# Designing a nanobody against a DUF2750 domain-containing protein

The site on this DUF2750 domain-containing protein, from a Myxococcales bacterium, posed a mixed chemical problem. An exposed strand offered backbone groups for hydrogen bonding, while hydrophobic and charged side chains lay close together around it. The structures and binding effects described here all came from computation, and none was measured.

Target sequence: MHPDKFRNILAFDAPGRYDYFVRKVCDFEAIWGLYKEGWATGMTEHQASAIPVWPEREFAACCATGEWDGFTPKAIALHDFLDSWLPGATAEGRAFAIFPTPSEKAVTVESDRLLSDLRSEMASYT

Starting nanobody: QVQLQESGGGLVQAGGSLRLSCAVSGSTLSIFRMGWYRQAPGKQREFVASINTEGSTKYRDSVKGRFTISRDNAKNTVYLQMNSLKPEDTAVYYCNALRASSGSFVAGRDYWGQGTQVTVSS

Folding the sequences together gives this model.
Amino acid sequence: MHPDKFRNILAFDAPGRYDYFVRKVCDFEAIWGLYKEGWATGMTEHQASAIPVWPEREFAACCATGEWDGFTPKAIALHDFLDSWLPGATAEGRAFAIFPTPSEKAVTVESDRLLSDLRSEMASYT
Amino acid sequence: QVQLQESGGGLVQAGGSLRLSCAVSGSTLSIFRMGWYRQAPGKQREFVASINTEGSTKYRDSVKGRFTISRDNAKNTVYLQMNSLKPEDTAVYYCNALRASSGSFVAGRDYWGQGTQVTVSS
């Protein structure tokens, strides 16, 4: 990834990073998480559980610090995300934290809203 | 290293009660959001109850009014009091800990216990 792209996209606010995520995940057909003997999780300011996800490997990798030290980026195919991860998160009462950065809040979204937005974006590729 | 050990499971008749315990070692309980999850054979693991560092609780709709989560930070232990048990509550129950710090979005990782079997006969 070009250093200027990396820096410019990290400078987006949380809604901008959400929109970037939806578009790029549908384009790349992959979602990135952080993994070390299990997937990374996080907590919102209301102490609700959320699964952090990123549109690209490098954005996930830069968050592998602190509590996530030693985690590595791991790809999830878009079809597995839609068919397994979204229902699984609902069953476990977890939201998704979309594209967190080391210093900035993520949009937190439930599976239903995220599925709707992803399907709307995928329709533009037909 | 943080470890969670569940206890208190067993066989009980419908309408009965059980109290599950989760002992935390390797860290102080007070810094964790704690939760109970359950998994029945052939089903996905599902949320049951949680209690945050400040004592606020959340419950799965199907257990509200029957189950109560509580924490005793001095004993480093979390409890799940399960009343009016139904056969549908039969599952392996897992204790879960999610460490949090201050701030807006806080990186964490889940810690899981080994699970304790709860069987509710009709």
């Amino acid at each position: 990834m070009h250093p200027d792209k990396f820096r410019n996209i990290l400078a987006f606010d949380a809604p901008g990073r959400y929109d970037y995520f939806v578009r790029k995940v549908c384009d790349f057909e992959a979602i990135w998480g952080l993994y070390k003997e299990g997937w990374a999780t996080g907590m919102t300011e209301h102490q609700a559980s959320a699964i952090p996800v990123w549109p690209e490997r490098e954005f996930a990798a830069c968050c592998a610090t602190g509590e996530w030290d030693g985690f590595t980026p791991k790809a999830i195919a878009l079809h597995d995300f839609l068919d397994s991860w979204l229902p699984g998160a609902t069953a476990e009462g977890r939201a998704f934290a979309i594209f967190p950065t080391p210093s900035e809040k993520a949009v937190t979204v439930e599976s239903d809203r995220l599925l709707s937005d992803l399907r709307s974006e995928m329709a533009s590729y037909t | 290293q943080v470890q969670l050990q569940e206890s208190g499971g067993g066989l009980v008749q419908a309408g009965g009660s059980l109290r599950l315990s989760c002992a935390v070692s390797g860290s102080t309980l007070s810094i964790f959001r704690m939760g109970w999850y359950r998994q029945a054979p052939g089903k996905q693991r599902e949320f049951v109850a949680s209690i945050n560092t400040e004592g606020s609780t959340k419950y799965r709709d199907s257990v509200k009014g029957r189950f109560t989560i509580s924490r005793d930070n001095a004993k480093n232990t979390v409890y799940l009091q399960m009343n009016s048990l139904k056969p549908e509550d039969t599952a392996v129950y897992y204790c879960n800990a999610l460490r949090a710090s201050s701030g807006s979005f806080v990186a964490g990782r889940d810690y899981w216990g080994q699970g304790t079997q709860v069987t509710v006969s009709s």

Numbering ran sequentially along each chain, without an antibody scheme. At the start, V106 and G108 in the binder's third complementarity-determining loop, CDR3, paired with the backbone of target M43 and T41. The binder's CDR1 and CDR2 met target Q47, and its framework met target A91 and E92. Each trial mutated the incumbent, meaning the best design so far.

Trial 1. The predicted affinity of the A100G, F105L, G108N and D110L variant sank below the incumbent's. These CDR3 mutations replaced the binder's aromatic ring against target W68, its salt bridge to target R94, its methyl against target M43 and its strand-pairing glycine. No reliable complex emerged, and no single mutation could be blamed.

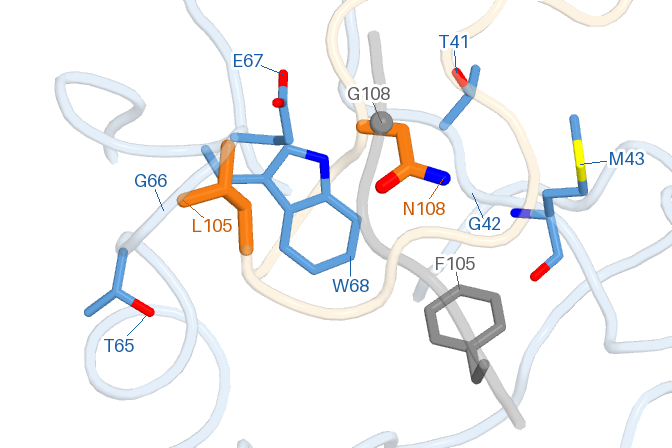
F105L and G108N overlaid on the earlier pose near target T41, M43 and W68, with old side chains gray, new ones orange and target residues blue. Only one of the repeated predictions is pictured each time, with dashes for its possible hydrogen bonds; the text counts only contacts that most of the models share.

Trial 2. Together, L98M, A100V, G108H and D110N pushed predicted binding downward. The original binder residues all contacted the target strand from T41 to M43, and the variant could not be placed with confidence. Added bulk or lost charge may have been responsible.

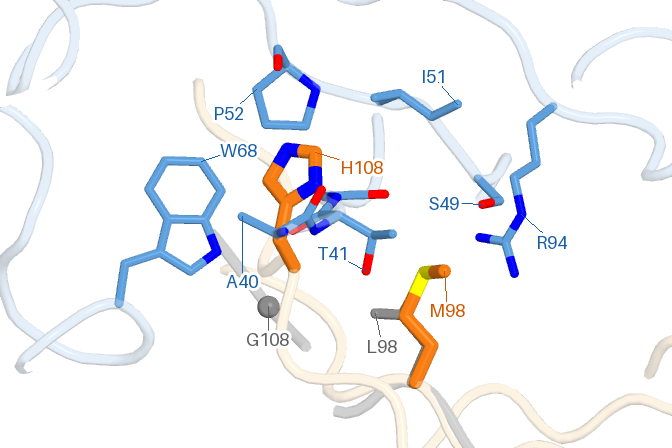
G108H and L98M overlaid on the earlier pose near target T41, S49 and W68.

Trial 3. Compared with the incumbent, the binder carrying T53I showed essentially no change in computed affinity. In CDR2, threonine had hydrogen-bonded to target Q47, whereas isoleucine simply rested against it. Binder E54 picked up a hydrogen bond to that glutamine, perhaps compensating. The starting design remained the incumbent.

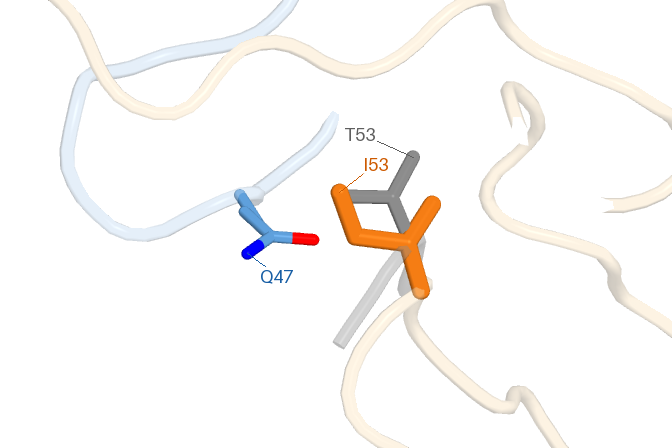
T53I beside target Q47.

Trial 4. The D110Q variant's modelled affinity fell below the incumbent's. This CDR3 aspartate had made a hydrogen bond to target T41 and a salt bridge to target R94. Glutamine, polar but longer and neutral, gave no dependable pose, suggesting that the charge or the short reach mattered.

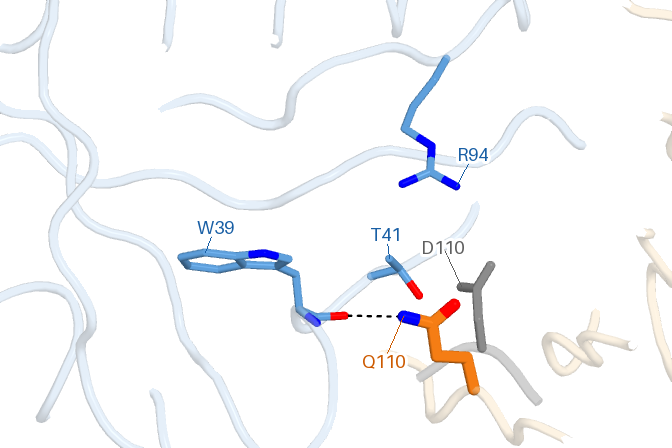
D110Q near target W39, T41 and R94.

Trial 5. G108T pushed predicted binding sharply upward and was carried forward. Threonine kept the glycine's backbone hydrogen bonds to target T41 and W68 and added packing against target T41 and G42. It probably filled space beside the strand that glycine had left empty. Elsewhere, binder A100 gained contact with target Q47, while binder F105 and D110 lost some packing.

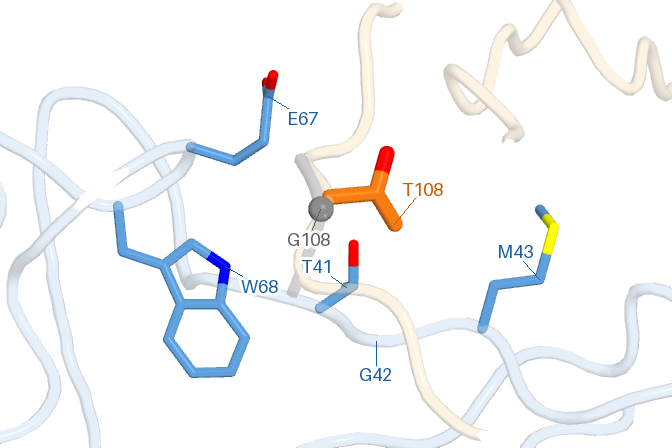
G108T beside target T41, G42 and W68.

Trial 6. Relative to the new incumbent, the binder carrying T108V showed a large loss of predicted affinity. Valine, similar in shape but with a methyl replacing the hydroxyl, still paired with target T41 and even extended its packing to target M43. However, the backbone hydrogen bond to target W68 disappeared. The hydroxyl may have suited these partly polar surroundings, although that bond had also formed with glycine.

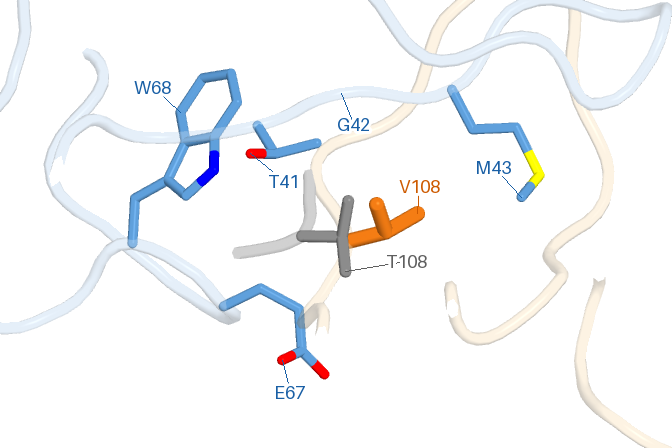
T108V near target T41, M43 and W68.

Trial 7. The F105W variant's computed affinity rose above the incumbent's, and the mutation was kept. The larger CDR3 ring retained contact with target G42 and A97, left W68, and reached target M43, T44 and A50. Binder S102 and G103 also gained hydrogen bonds to target Q47 and E45, respectively. Broader coverage of the strand by the indole plausibly explained the gain.

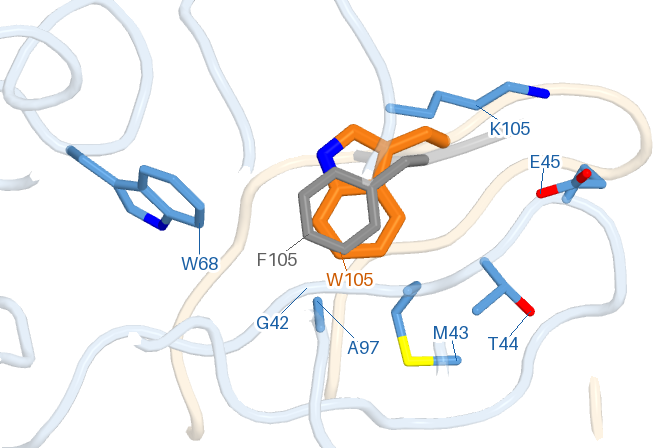
F105W among target G42, M43, T44, W68 and A97.

Trial 8. Basically, D110W drove modelled binding steeply downward. A bulky neutral ring replaced the binder carboxylate that had paired with target R94, and no trustworthy arrangement was found. As with glutamine, the result pointed to a need for a small acidic residue.

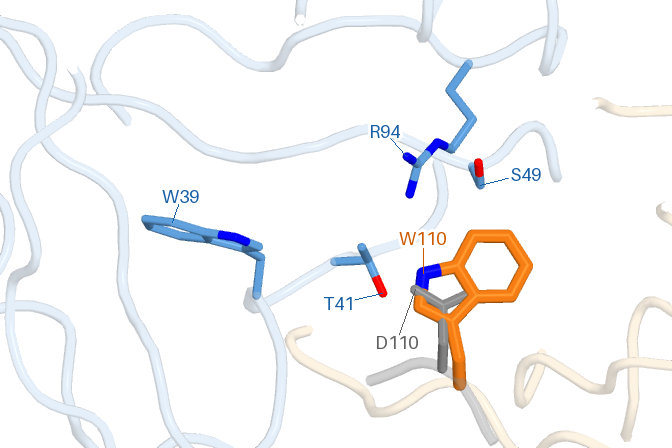
D110W near target W39, T41 and R94.

Trial 9. Against the incumbent, the binder carrying E54L, R99Q, S101A and A107P showed a large loss of expected affinity. Binder E54 and S101 had only grazed the target, but R99 had formed a salt bridge with target E67, and binder A107 had leaned on target W68. Losing the charge or constraining CDR3 with proline could have hurt, but the combined mutations and uncertain pose left the cause open.

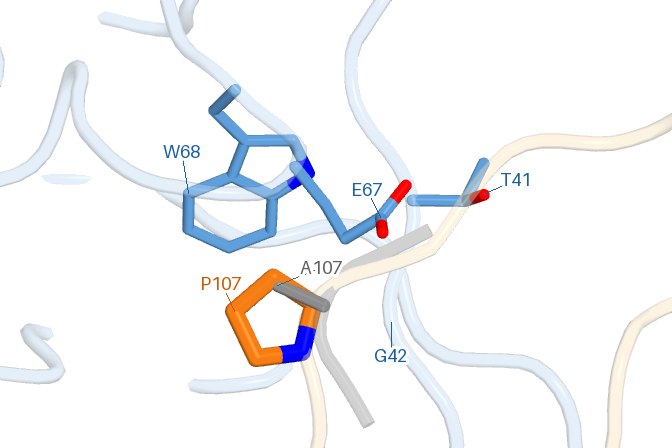
A107P near target E67 and W68.

Trial 10. The T108M variant's predicted affinity sank far below the incumbent's. Threonine had sat compactly against target T41 and G42, whereas methionine yielded no convincing complex. A long side chain with no hydroxyl was probably a poor match where the two backbones met.

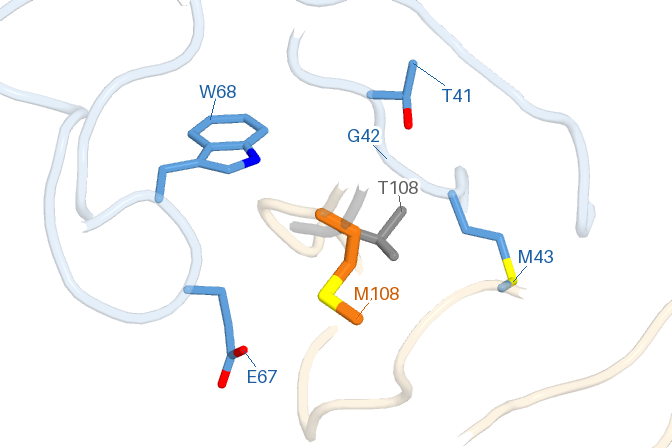
T108M beside target T41, G42 and W68.

Trial 11. T108Y pushed computed binding far downward. Threonine's contacts with target T41, G42 and W68 gave way to an unresolved interface. Tyrosine offered a hydroxyl too, but at the end of a large ring, so size and placement seemed to matter along with polarity.

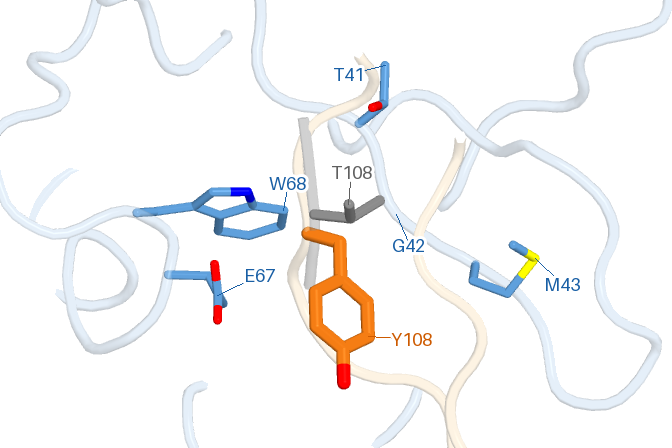
T108Y beside target T41, G42 and W68.

Trial 12. In comparison to the incumbent, the binder carrying A100H showed about the same predicted affinity and was not adopted. Histidine lay against target M43 and Q47, just as alanine had. Nearby hydrogen bonds to target Q47 and E45 passed from binder S102 and G103 to binder R33 and S104. This CDR3 position apparently had room for a ring but gained little from it.

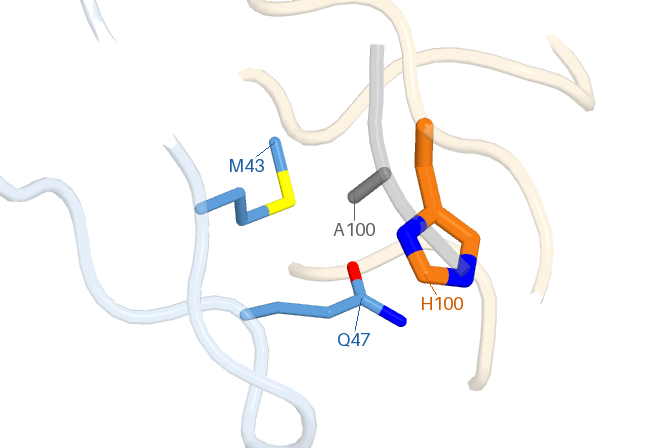
A100H beside target M43 and Q47.

Trial 13. The V106S variant's modelled affinity dropped below the incumbent's. Backbone pairing with target M43 survived, but binder A100 lost its packing there, and binder S102 and G103 lost their hydrogen bonds to the target. Valine's preference for an extended backbone may have helped hold CDR3 in shape.

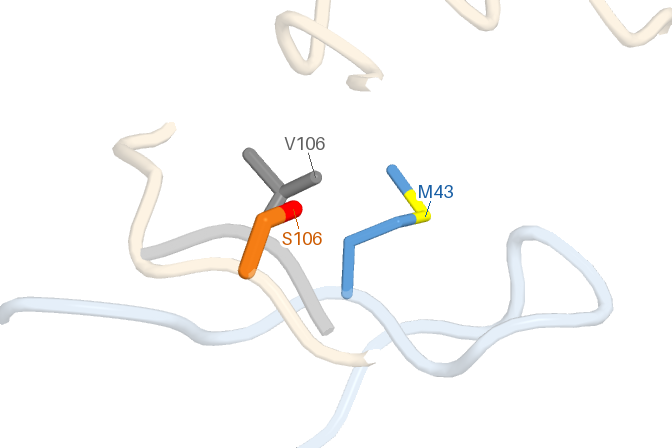
V106S beside target M43.

Trial 14. Together, N52S, L98M, S104T and A107Q pushed predicted binding upward, and all four were carried forward. Binder S52 only brushed target Q47, where asparagine had packed, and binder M98 kept target M43 while trading T41 for S49. Binder T104 gained a hydrogen bond to target K105, and binder Q107 stayed against target W68. Binder R33 and Q44 also gained hydrogen bonds to the backbone of target Q47 and S84, respectively. The credit belonged to the set, since no mutation was tested alone.

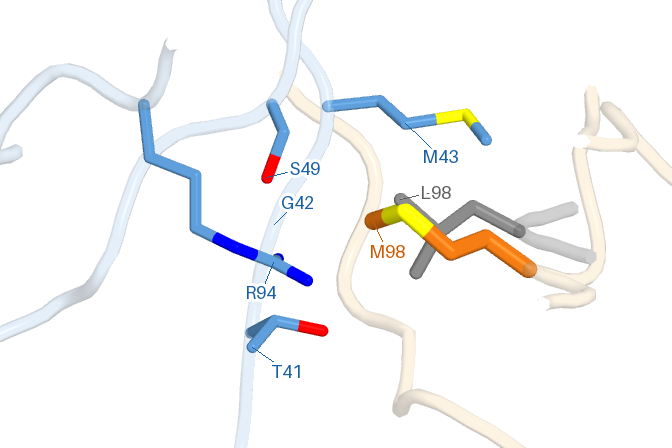
L98M near target T41, M43 and S49.

Trial 15. Compared with the incumbent, the binder carrying Q107F showed a large loss of computed affinity. Phenylalanine kept the contact with target W68 and added target P52 and P100. Binder W105, which in this incumbent touched target P52 and W68, lost both. The two rings probably competed for one hydrophobic patch.

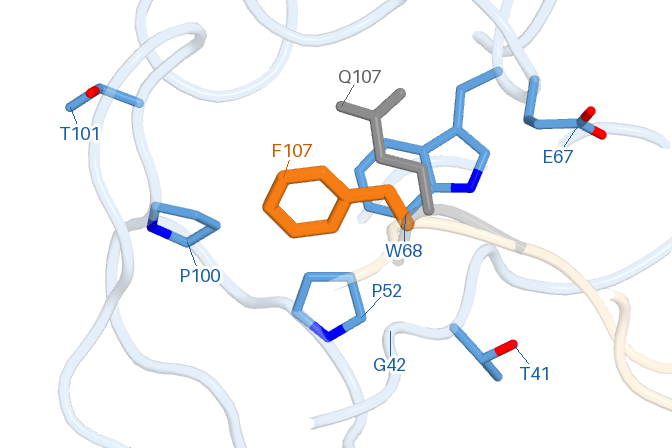
Q107F near target P52, W68 and P100.

Trial 16. The expected affinity of the S52H, T53N, T104R and T108Q variant sank far below the incumbent's. Binder H52 gained a hydrogen bond to target Q47, but binder N53 and R33 lost their hold on that residue. Binder R104 lacked threonine's bond to target K105. Binder Q108 preserved its position's contacts and S101 gained new ones, so the pattern did not single out a cause.

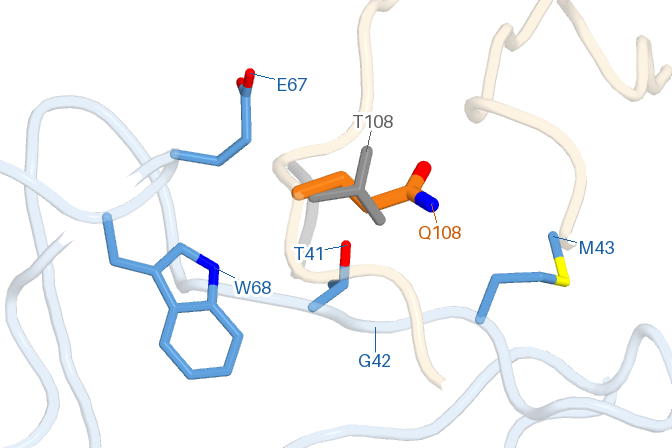
T108Q beside target T41, G42 and W68.

Trial 17. In combination, R33E, S52T, N96Y and W105L pushed modelled binding steeply downward. Binder S52 and N96 had made only marginal contact, whereas R33 had engaged target M43 and Q47, and binder W105 had covered a broad patch. No credible pose remained. The charge reversal and the loss of the indole were plausible causes, but neither was isolated.

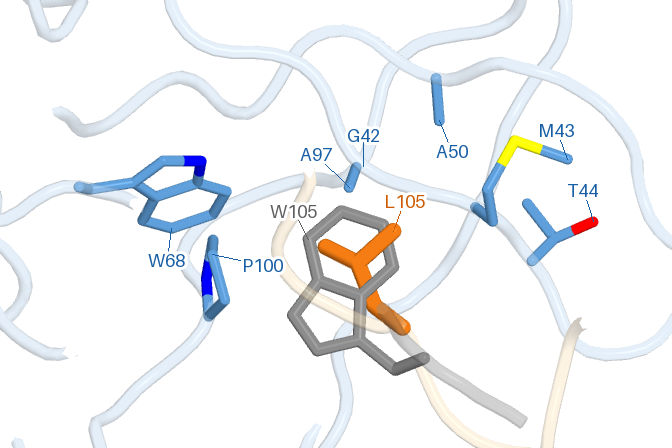
W105L among target M43, W68, A97 and P100.

The best design overall came from trial 14 and carried N52S, L98M, S104T, F105W, A107Q and G108T. Its predicted binding was far better than the starting design's, and its interface was modelled with confidence.

Final nanobody: QVQLQESGGGLVQAGGSLRLSCAVSGSTLSIFRMGWYRQAPGKQREFVASISTEGSTKYRDSVKGRFTISRDNAKNTVYLQMNSLKPEDTAVYYCNAMRASSGTWVQTRDYWGQGTQVTVSS

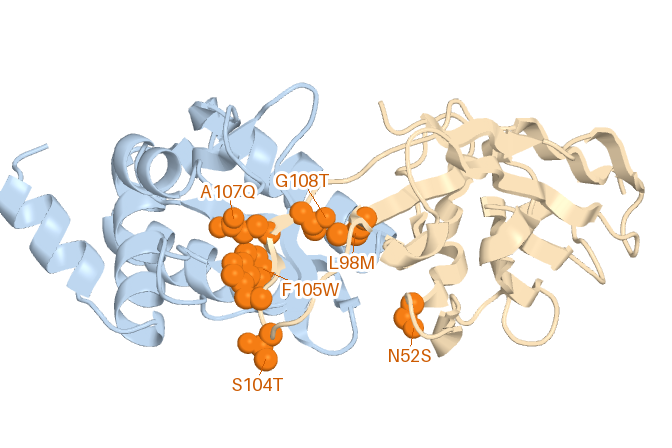
The final complex, with the target pale blue, the binder pale orange and side chains that differ from the start as orange spheres.

The predictions favored a binder whose CDR3 paired with the target strand at M43 and T41 through positions 106 and 108. Single mutations supported strand-friendly valine at binder position 106, compact and polar threonine at 108, a broad tryptophan ring at 105, and aspartate at 110 facing target R94. Around this core, binder R99 paired with target E67, binder R33 and T53 held target Q47, and framework Y37, R45 and F47 met target E92. Binder S52, M98, T104 and Q107 were favored only as a group, while positions 53 and 100 tolerated isoleucine and histidine, respectively.

The predictions disfavored removing the binder's acid at 110, placing a bulky or purely hydrophobic residue at 108, using serine at 106, and setting phenylalanine at 107 in apparent competition with W105.